Editing a minibinder against a Clostridioides difficile peptidase

The target is an M20 metallopeptidase family protein from Clostridioides difficile.

Target sequence: MNLKQLSEKYEEYVIQMRREFHKYPELSFKEIRTTQRIREELQKIGVPFVSIEPNIVIATIQGKNEGKTIAIRGDIDALPMQEDSDVEYKSEYDGIMHSCGHDAHGAMLLGLAHMLNDIRKDLKGRVLLVFQAAKVEYY

Starting binder: QEEEKERPRMLRFLKKAAVLIYYILDHGDDDDVIVIEIHTFADGDDGTPSYVLTFSRNGDDTTLVVDISGDDDDDEIAAFLDRILRR

This is the structural model for those sequences.
């Protein structure tokens, strides 16, 4: 098992997922489309998950044996900012933009879901992938 | 171009995160609960995002930070993990 080759396998997938999340950003506690896309991708990979309100998705990669648990967590919310960039994946939603890189968090967690699922029989425990709605801001 | 920076950063993240997770599962104490958080900050010069991981073991506030988007070698990551797991 070569983790470098495995990461290279999913490089383009992760780039495209990040760009999709960037194109359709959603504010804290309103991440409906974002979480739905995350669930669709997890279903395609074959990774079990639960949805927890508000807008949290927790995926589980169960390894070969019962053992240790690692949770890795990223945020999925965007900010109320107007994007003025000229990139082709510019936000389609006026006044909303992923300006703090949380589009990358979701994409990278999905990349890890792919990689870890490919090698799950070699893992000595389980990994929880936590796609987190904003936990520190209410509005 | 931002697109040219994006690919190597994401590839480094995927590899380093997978190595860290695999190492912790292989060497960690069965009783440990480890929470890893992904953080983003703007690079000071051009605002390009940088990604770091913070680690919490068993609810301990002793958080160690690994710059996941940098070009560090894997031996530095392994040495870091040996330190965190011995606690």
């Amino acid at each position: 098992m070569n983790l470098k080759q495995l990461s290279e396998k999913y490089e383009e997938y992760v780039i495209q997922m990040r760009r999709e999340f960037h194109k359709y950003p959603e504010l804290s506690f309103k991440e409906i489309r974002t979480t739905q896309r995350i669930r669709e991708e997890l279903q395609k990979i074959g990774v079990p998950f639960v949805s927890i309100e508000p807008n949290i998705v927790i995926a589980t990669i169960q390894g070969k044996n019962e053992g240790k648990t690692i949770a890795i967590r990223g945020d999925i919310d965007a900010l109320p900012m107007q994007e003025d960039s000229d990139v082709e994946y510019k936000s389609e939603y006026d006044g909303i933009m992923h300006s703090c890189g949380h589009d990358a968090h979701g994409a990278m967690l999905l990349g890890l879901a792919h990689m870890l699922n490919d090698i799950r029989k070699d893992l000595k425990g389980r990994v929880l992938l936590v796609f987190q709605a904003a936990k520190v801001e209410y509005y | 171009q931002e697109e040219e920076k994006e690919r190597p950063r994401m590839l480094r993240f995927l590899k380093k995160a997978a190595v860290l997770i695999y190492y912790i599962l292989d060497h960690g104490d069965d009783d440990d609960v480890i929470v890893i958080e992904i953080h983003t900050f703007a690079d000071g010069d051009d605002g390009t995002p940088s990604y770091v991981l913070t680690f919490s073991r068993n609810g301990d506030d002793t958080t160690l930070v690994v710059d996941i988007s940098g070009d560090d070698d894997d031996d530095e990551i392994a040495a870091f993990l040996d330190r965190i797991l011995r606690r």

All the structures and binding effects that follow are predicted by computation, and none is measured.

1. We begin with isoleucine in place of the binder's Leu11, leucine in place of Phe13, valine in place of Leu14 and alanine in place of Gly28. The three old helix residues touch target Ser7, Glu8, Glu11, Val14, Met108, Gly111 and Met115, while the loop glycine's backbone hydrogen-bonds to target Lys68. The model gives improved binding, so this becomes the running best. Ile11 reaches target Val14, Leu13 and Val14 meet target Met108, and Ala28 adds contact with target Lys68. Smaller hydrophobic groups may seat the helix better, but no edit earns individual credit.

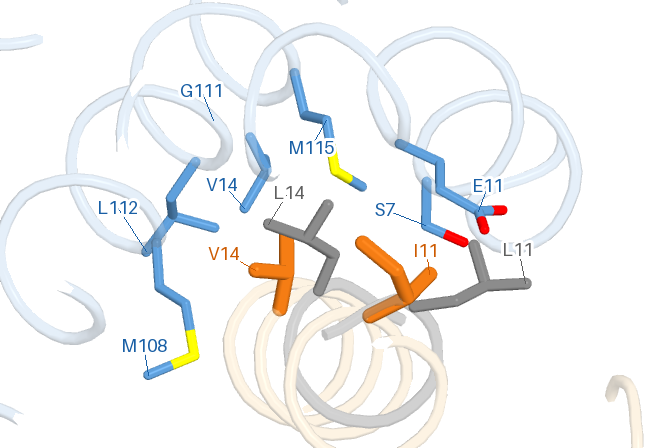
Valine in place of Leu14 and isoleucine in place of Leu11 near target Ser7, Glu11, Val14 and Met108, with old side chains gray, new ones orange and target residues blue. Throughout, dashed lines are the polar contacts of just the one model drawn; the text follows the consensus of the predictions, so the two can differ.

2. Next comes serine in place of Thr40, a strand residue that hydrogen-bonds to target His105 and the Cys100 backbone. Predicted affinity stays as it is, and we keep threonine. Serine makes both bonds with less contact against Cys100, so the methyl group seems dispensable.

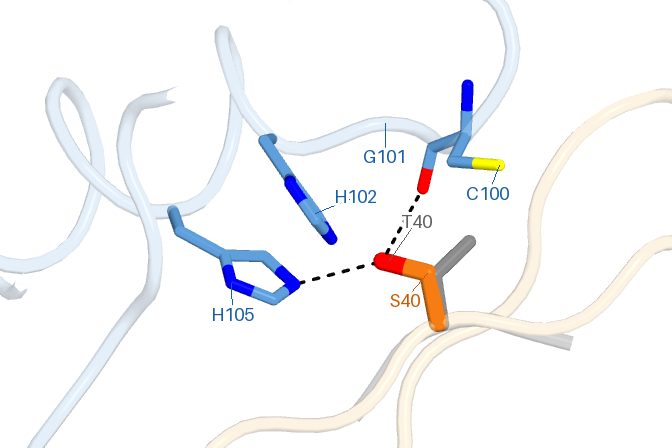
Serine in place of Thr40, with target Cys100 and His105.

3. On the same strand we try isoleucine in place of Val35, which grazes target Ala71. Binding is expected to stay level with the running best, so valine remains. Isoleucine also only grazes Ala71, its extra carbon apparently finding nothing to fill.

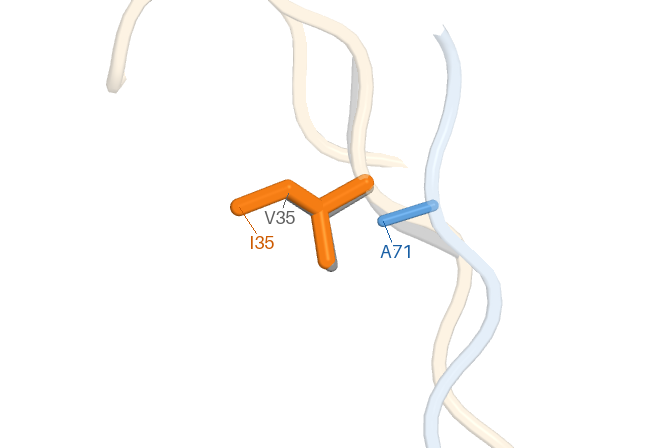
Isoleucine in place of Val35, with target Ala71.

4. Now take lysine in place of Tyr22, a helix residue resting against target Asp122. Predicted affinity comes out flat, and tyrosine stays. Lysine forms no salt bridge with that aspartate, and binder Asp26 loses its bridge to target Lys124, suggesting this edge is forgiving.

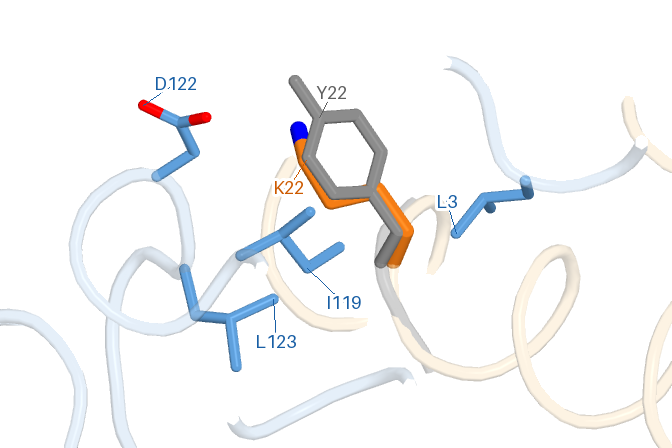
Lysine in place of Tyr22, with target Leu3, Asp122 and Leu123.

5. This variant has methionine in place of Ile11, aspartate in place of Ala28, glutamine in place of Asp29 and tyrosine in place of Ile36. Ile11 touches target Ser7, Glu11 and Val14, both loop residues lie by target Lys68, and Ile36 meets target Ile72 while pairing backbones with Ala71 and Arg73. Modelled binding is unaltered, and nothing carries forward. Met11 keeps the same partners, Tyr36 preserves the pairing, and Asp28 and Asp32 take over from Asp30 in bridging target Lys68. The exchanges may simply balance.

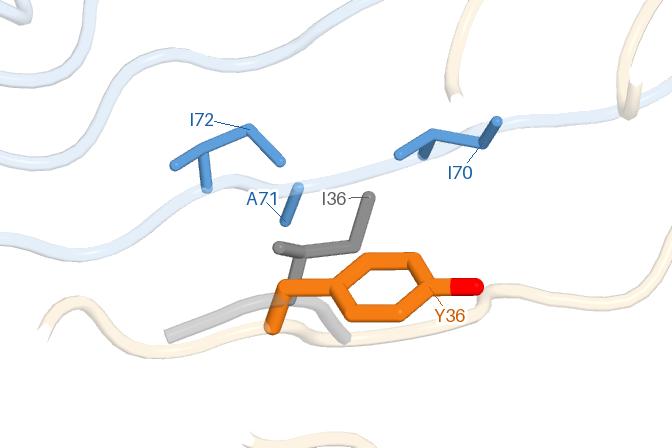
Tyrosine in place of Ile36, with target Ile70, Ala71 and Ile72.

6. Consider leucine in place of Arg7, tryptophan in place of Ala28, leucine in place of Ile36 and serine in place of Ile38. Arg7 forms salt bridges with target Glu11 and Glu12, and Ala28 bonds to target Lys68. Both isoleucines pair with the target's strand, Ile38 also contacting Ile72, His105 and Leu109. Predicted affinity weakens sharply, and we drop the variant. Leu36 and Trp28 keep their backbone bonds, but Leu7 cannot form salt bridges and Ser38 gives up the hydrophobic contacts. Either loss could be costly.

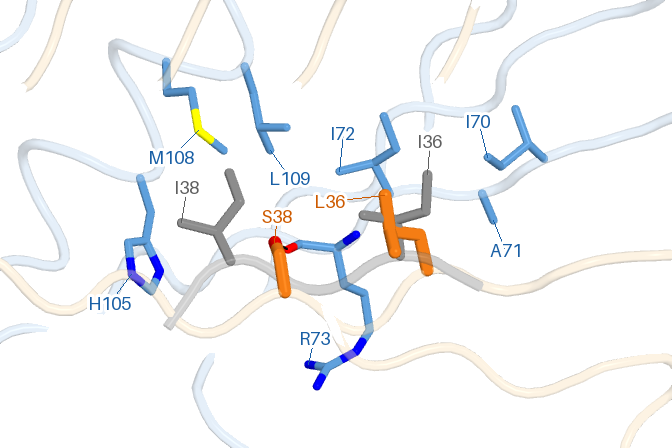
Serine in place of Ile38 and leucine in place of Ile36, with target Ile72, Arg73, His105 and Leu109.

7. Here we have leucine in place of Lys15, which lies along target Lys4 and Ser7. Binding is expected to decrease, so lysine stays. Leucine keeps both partners and adds target Leu3, while binder Ile11 and Ala18 lose contacts. Perhaps the helix shifts, though the contacts offer no clear explanation.

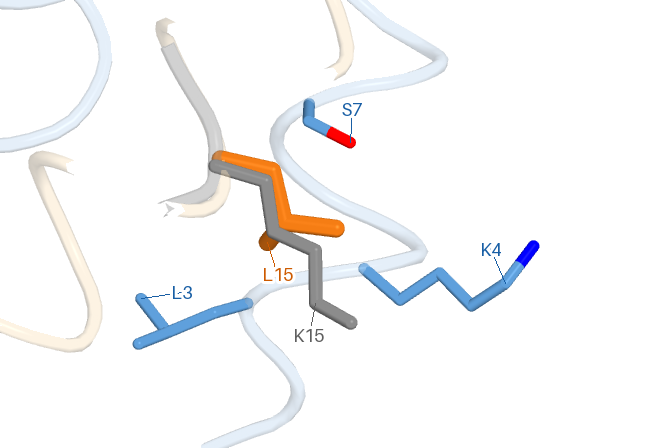
Leucine in place of Lys15, with target Leu3, Lys4 and Ser7.

8. We try asparagine in place of Arg7, proline in place of Ile36, asparagine in place of Glu37 and lysine in place of Asp72. Arg7 bridges the target's glutamates, Ile36 pairs with its strand, Glu37 bridges its Arg73, and Asp72 has no lasting contact. Predicted affinity is down, and the running best stands. Those salt bridges vanish, though Asn37 still hydrogen-bonds to target Arg73. Proline lacks an amide hydrogen, and both Pro36 and Ile34 lose their pairing with target Ala71, a plausible part of the cost.

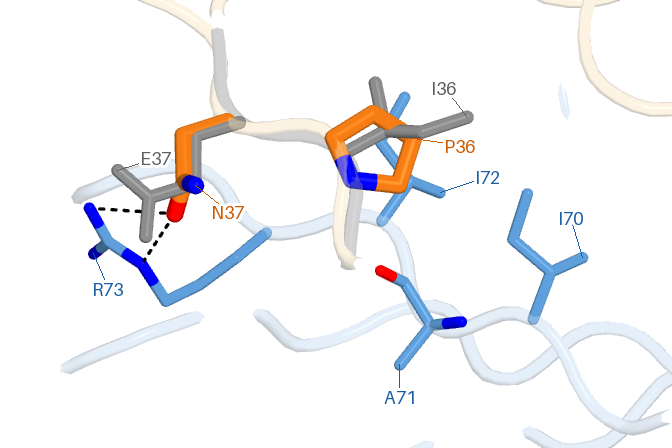
Proline in place of Ile36 and asparagine in place of Glu37, with target Ala71, Ile72 and Arg73.

9. Back on the helix, we put glycine in place of Val19, which touches target Leu3. The model shows unaltered binding, and we retain valine. Glycine hardly reaches Leu3, but binder Lys15 now does, which may compensate.

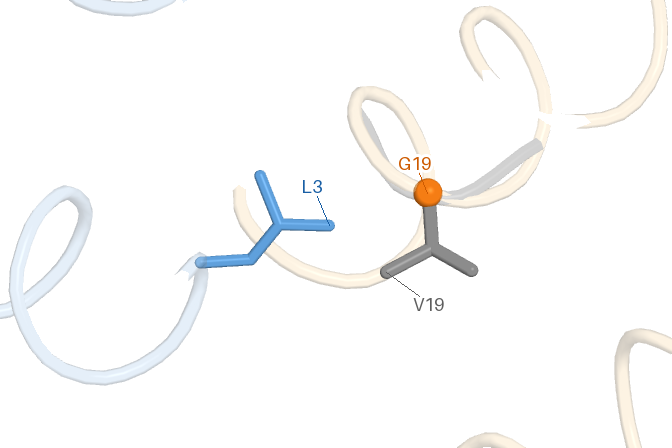
Glycine in place of Val19, with target Leu3.

10. Now we combine asparagine in place of Arg7, leucine in place of Ala18, tryptophan in place of Ile36 and glutamine in place of Asp71. The old residues meet target Glu11 and Glu12, Leu3, Ile72 and Lys4, respectively. This weakens predicted affinity and is set aside. Leu18 touches more of the target and Trp36 keeps the strand pairing, but the position 7 salt bridges disappear and Gln71 loses touch. Lost charge pairing or crowding could be responsible.

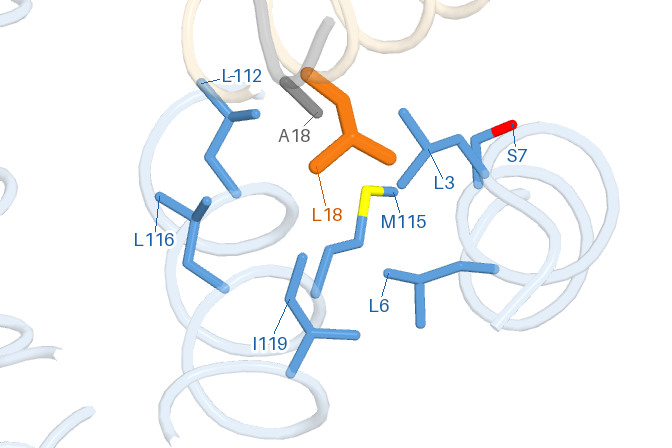
Leucine in place of Ala18, with target Leu3, Leu6, Ser7 and Met115.

11. Take serine in place of Ile21, a helix residue lying against target Leu116 and Val127. Binding is expected to increase, making this the running best. Serine only brushes target Ile70 and Ile72, and other contacts are lost, including binder Asp30's bridge to target Lys68. The contacts don't explain the gain, though a smaller side chain might relieve crowding.

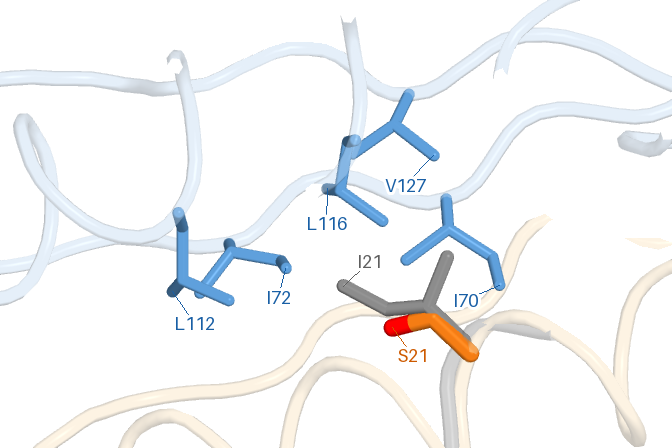
Serine in place of Ile21, with target Ile70, Ile72, Leu116 and Val127.

12. Next is glutamate in place of His39, a strand residue that skims target His105. Predicted affinity is flat, so histidine stays. Glutamate makes equally little contact, probably leaving its charge with little to do.

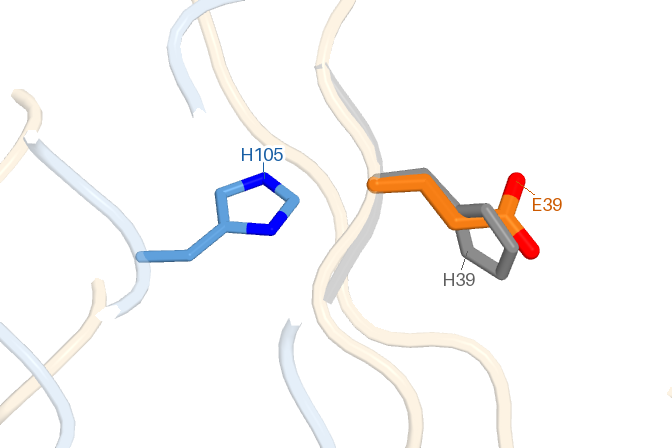
Glutamate in place of His39, with target His105.

13. This variant carries glycine in place of Ala17, histidine in place of Ser21, alanine in place of Val33 and asparagine in place of His39. Ala17 sits against target Leu112, while the others lightly touch target Ile70 and Ile72, Thr69 and His105. Modelled binding is severely impaired, and we discard the variant. No reliable bound arrangement emerges, so we cannot read new contacts. Glycine might loosen the helix, or histidine might crowd position 21.

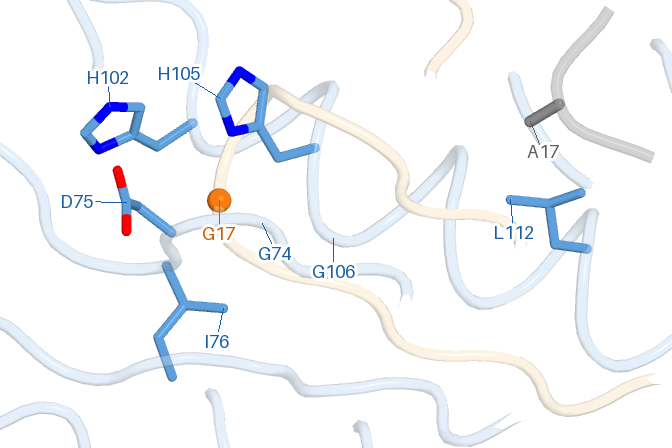
Glycine in place of Ala17, laid onto the earlier design's pose, with target His105 and Leu112.

14. We try tyrosine in place of Lys15, methionine in place of Leu25, asparagine in place of Asp32 and valine in place of Tyr51. Lys15 touches target Lys4 and Ser7, and Leu25 nestles among target Lys68, Ile70, Leu123 and Gly125. Asp32 grazes target Thr69, and Tyr51 covers target Ala104 and Met108. Predicted affinity falls steeply, so none is kept. Met25 loses a backbone bond to target Lys68, Val51 misses Ala104, and Tyr15 trades Ser7 for Leu3. Several anchors may be disturbed at once.

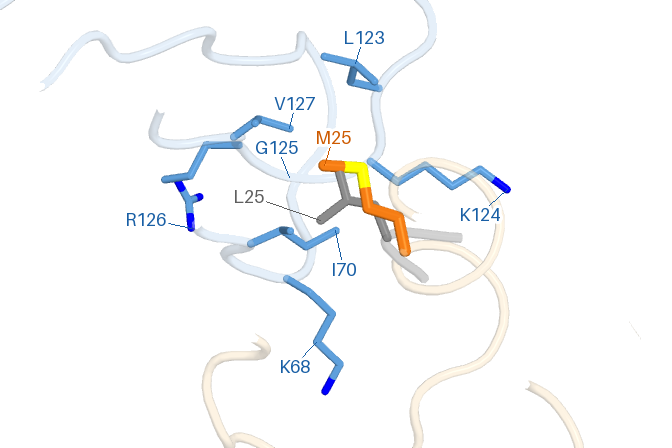
Methionine in place of Leu25, with target Lys68, Ile70, Leu123 and Gly125.

15. Now comes glutamine in place of Val14, which contacts target Met108, Leu112 and Met115. Binding is expected to fall below the running best, and valine remains. Glutamine exchanges Met108 for Gly111, and its polar amide probably suits this greasy patch poorly.

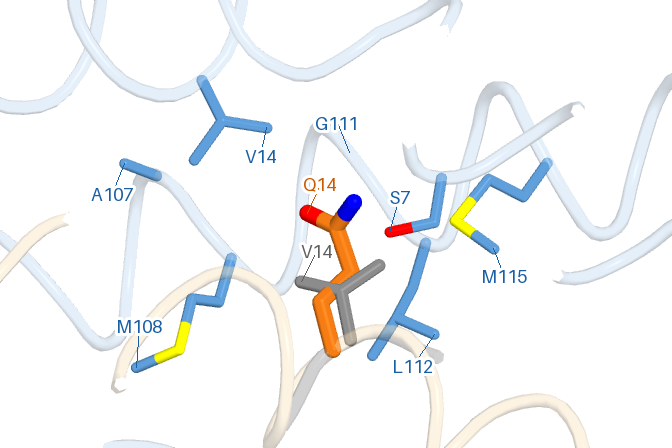
Glutamine in place of Val14, with target Met108, Gly111, Leu112 and Met115.

16. On the second strand we put glutamate in place of Pro49, which has no persistent target contact. Predicted affinity registers as flat, so proline stays. Glutamate gains a salt bridge to target Arg18 and a hydrogen bond to the Gly101 backbone. However, binder Arg7 now lies near the like-charged target Arg19, which may offset them.

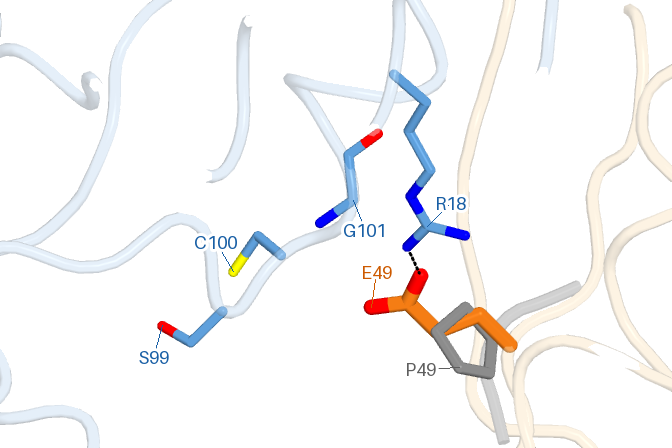
Glutamate in place of Pro49, with target Arg18 and Gly101.

17. Consider lysine in place of Glu3, arginine in place of Lys15, glutamate in place of Ala17 and serine in place of Asp32. Glu3 bridges target Arg19, and the others touch target Lys4 and Ser7, Leu112 and, faintly, Thr69. The model gives greatly impaired binding, and the running best holds. The complex is too uncertain to assign contacts. Charge reversal beside target Arg19 and a carboxylate against target Leu112 are both suspects.

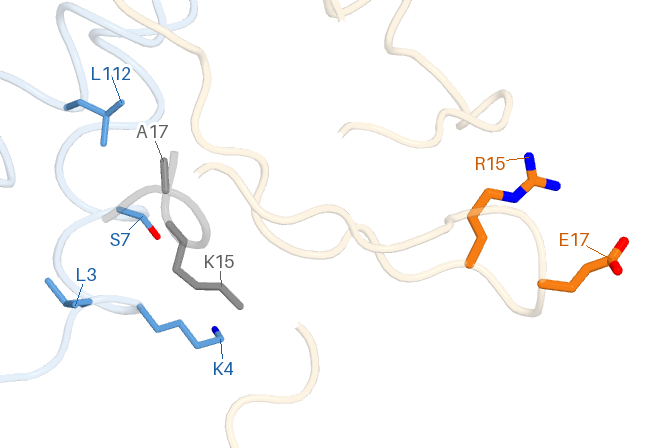
Glutamate in place of Ala17 and arginine in place of Lys15, laid onto the earlier design's pose, with target Lys4, Ser7 and Leu112.

18. Here we have lysine in place of Arg7, glutamate in place of both Ala28 and Asp32, and asparagine in place of His39. Arg7 bridges target Glu11 and Glu12, Ala28 bonds to target Lys68, and the others graze target Thr69 and His105. Predicted affinity weakens, and we leave these edits behind. Lys7 keeps both bridges, but positions 25 and 28 lose their backbone bonds to target Lys68, so the cost may lie around that loop.

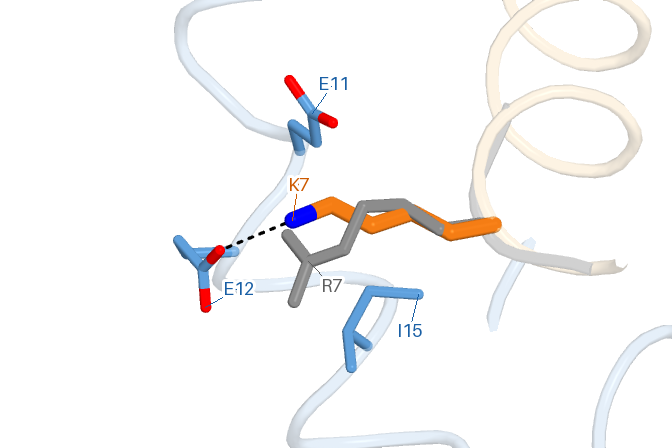
Lysine in place of Arg7, with target Glu11, Glu12 and Ile15.

19. We try phenylalanine in place of Arg7, isoleucine in place of Leu13, proline in place of Ala18 and tyrosine in place of Asp29. Arg7 pairs with the target's glutamates, Leu13 meets target Met108, Ala18 brushes target Leu112 and its neighbors, and Asp29 grazes target Lys68. Binding is expected to drop far below the running best, which stays. Ile13 and Tyr29 keep their partners, but Phe7 forfeits the salt bridges, and Pro18, now against target Leu112 and Met115, probably distorts the helix.

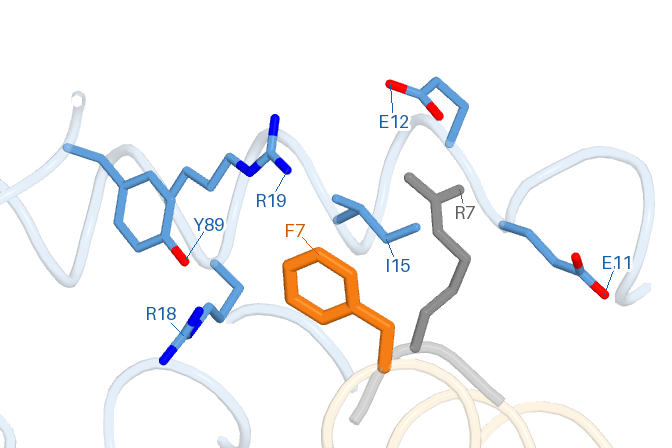
Phenylalanine in place of Arg7, with target Glu11, Glu12, Ile15, Arg18 and Arg19.

The best design overall is variant 11, which carries Ile11, Leu13, Val14, Ser21 and Ala28. It has a confidently modelled interface and is predicted to bind better than the starting binder.

Final binder: QEEEKERPRMIRLVKKAAVLSYYILDHADDDDVIVIEIHTFADGDDGTPSYVLTFSRNGDDTTLVVDISGDDDDDEIAAFLDRILRR

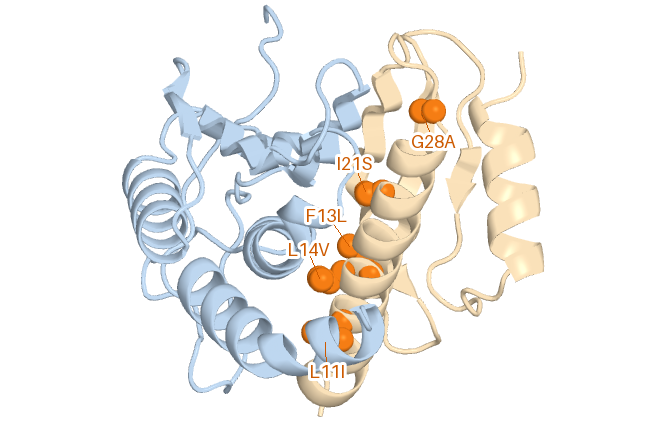
The whole final complex, with the target pale blue, the binder pale orange and side chains that differ from the start as orange spheres.

So what does this target want? The predictions favor a binder helix with compact hydrophobic groups at 13, 14 and 17 against target Met108, Leu112 and Met115, a small serine at 21, and lysine kept at 15. They also favor a strand, from 34 to 38, that pairs with the backbone of target Thr69, Ala71 and Arg73. In the best model, binder Ile38, Leu25 and Tyr51 add hydrophobic contact, while Glu3, Arg7 and Glu37 meet opposite charges, though none of these is tested alone.

Positions 19, 22, 35, 39, 40 and 49 each tolerate the edit tried, without predicted gain. The predictions argue against glutamine at 14 and leucine at 15. Less firmly, since these come in combinations, they argue against proline in the helix or paired strand, glycine or charge at 17, and losing the bonds to target Glu11, Glu12 and Lys68. Extra contacts alone do not assure better predicted binding.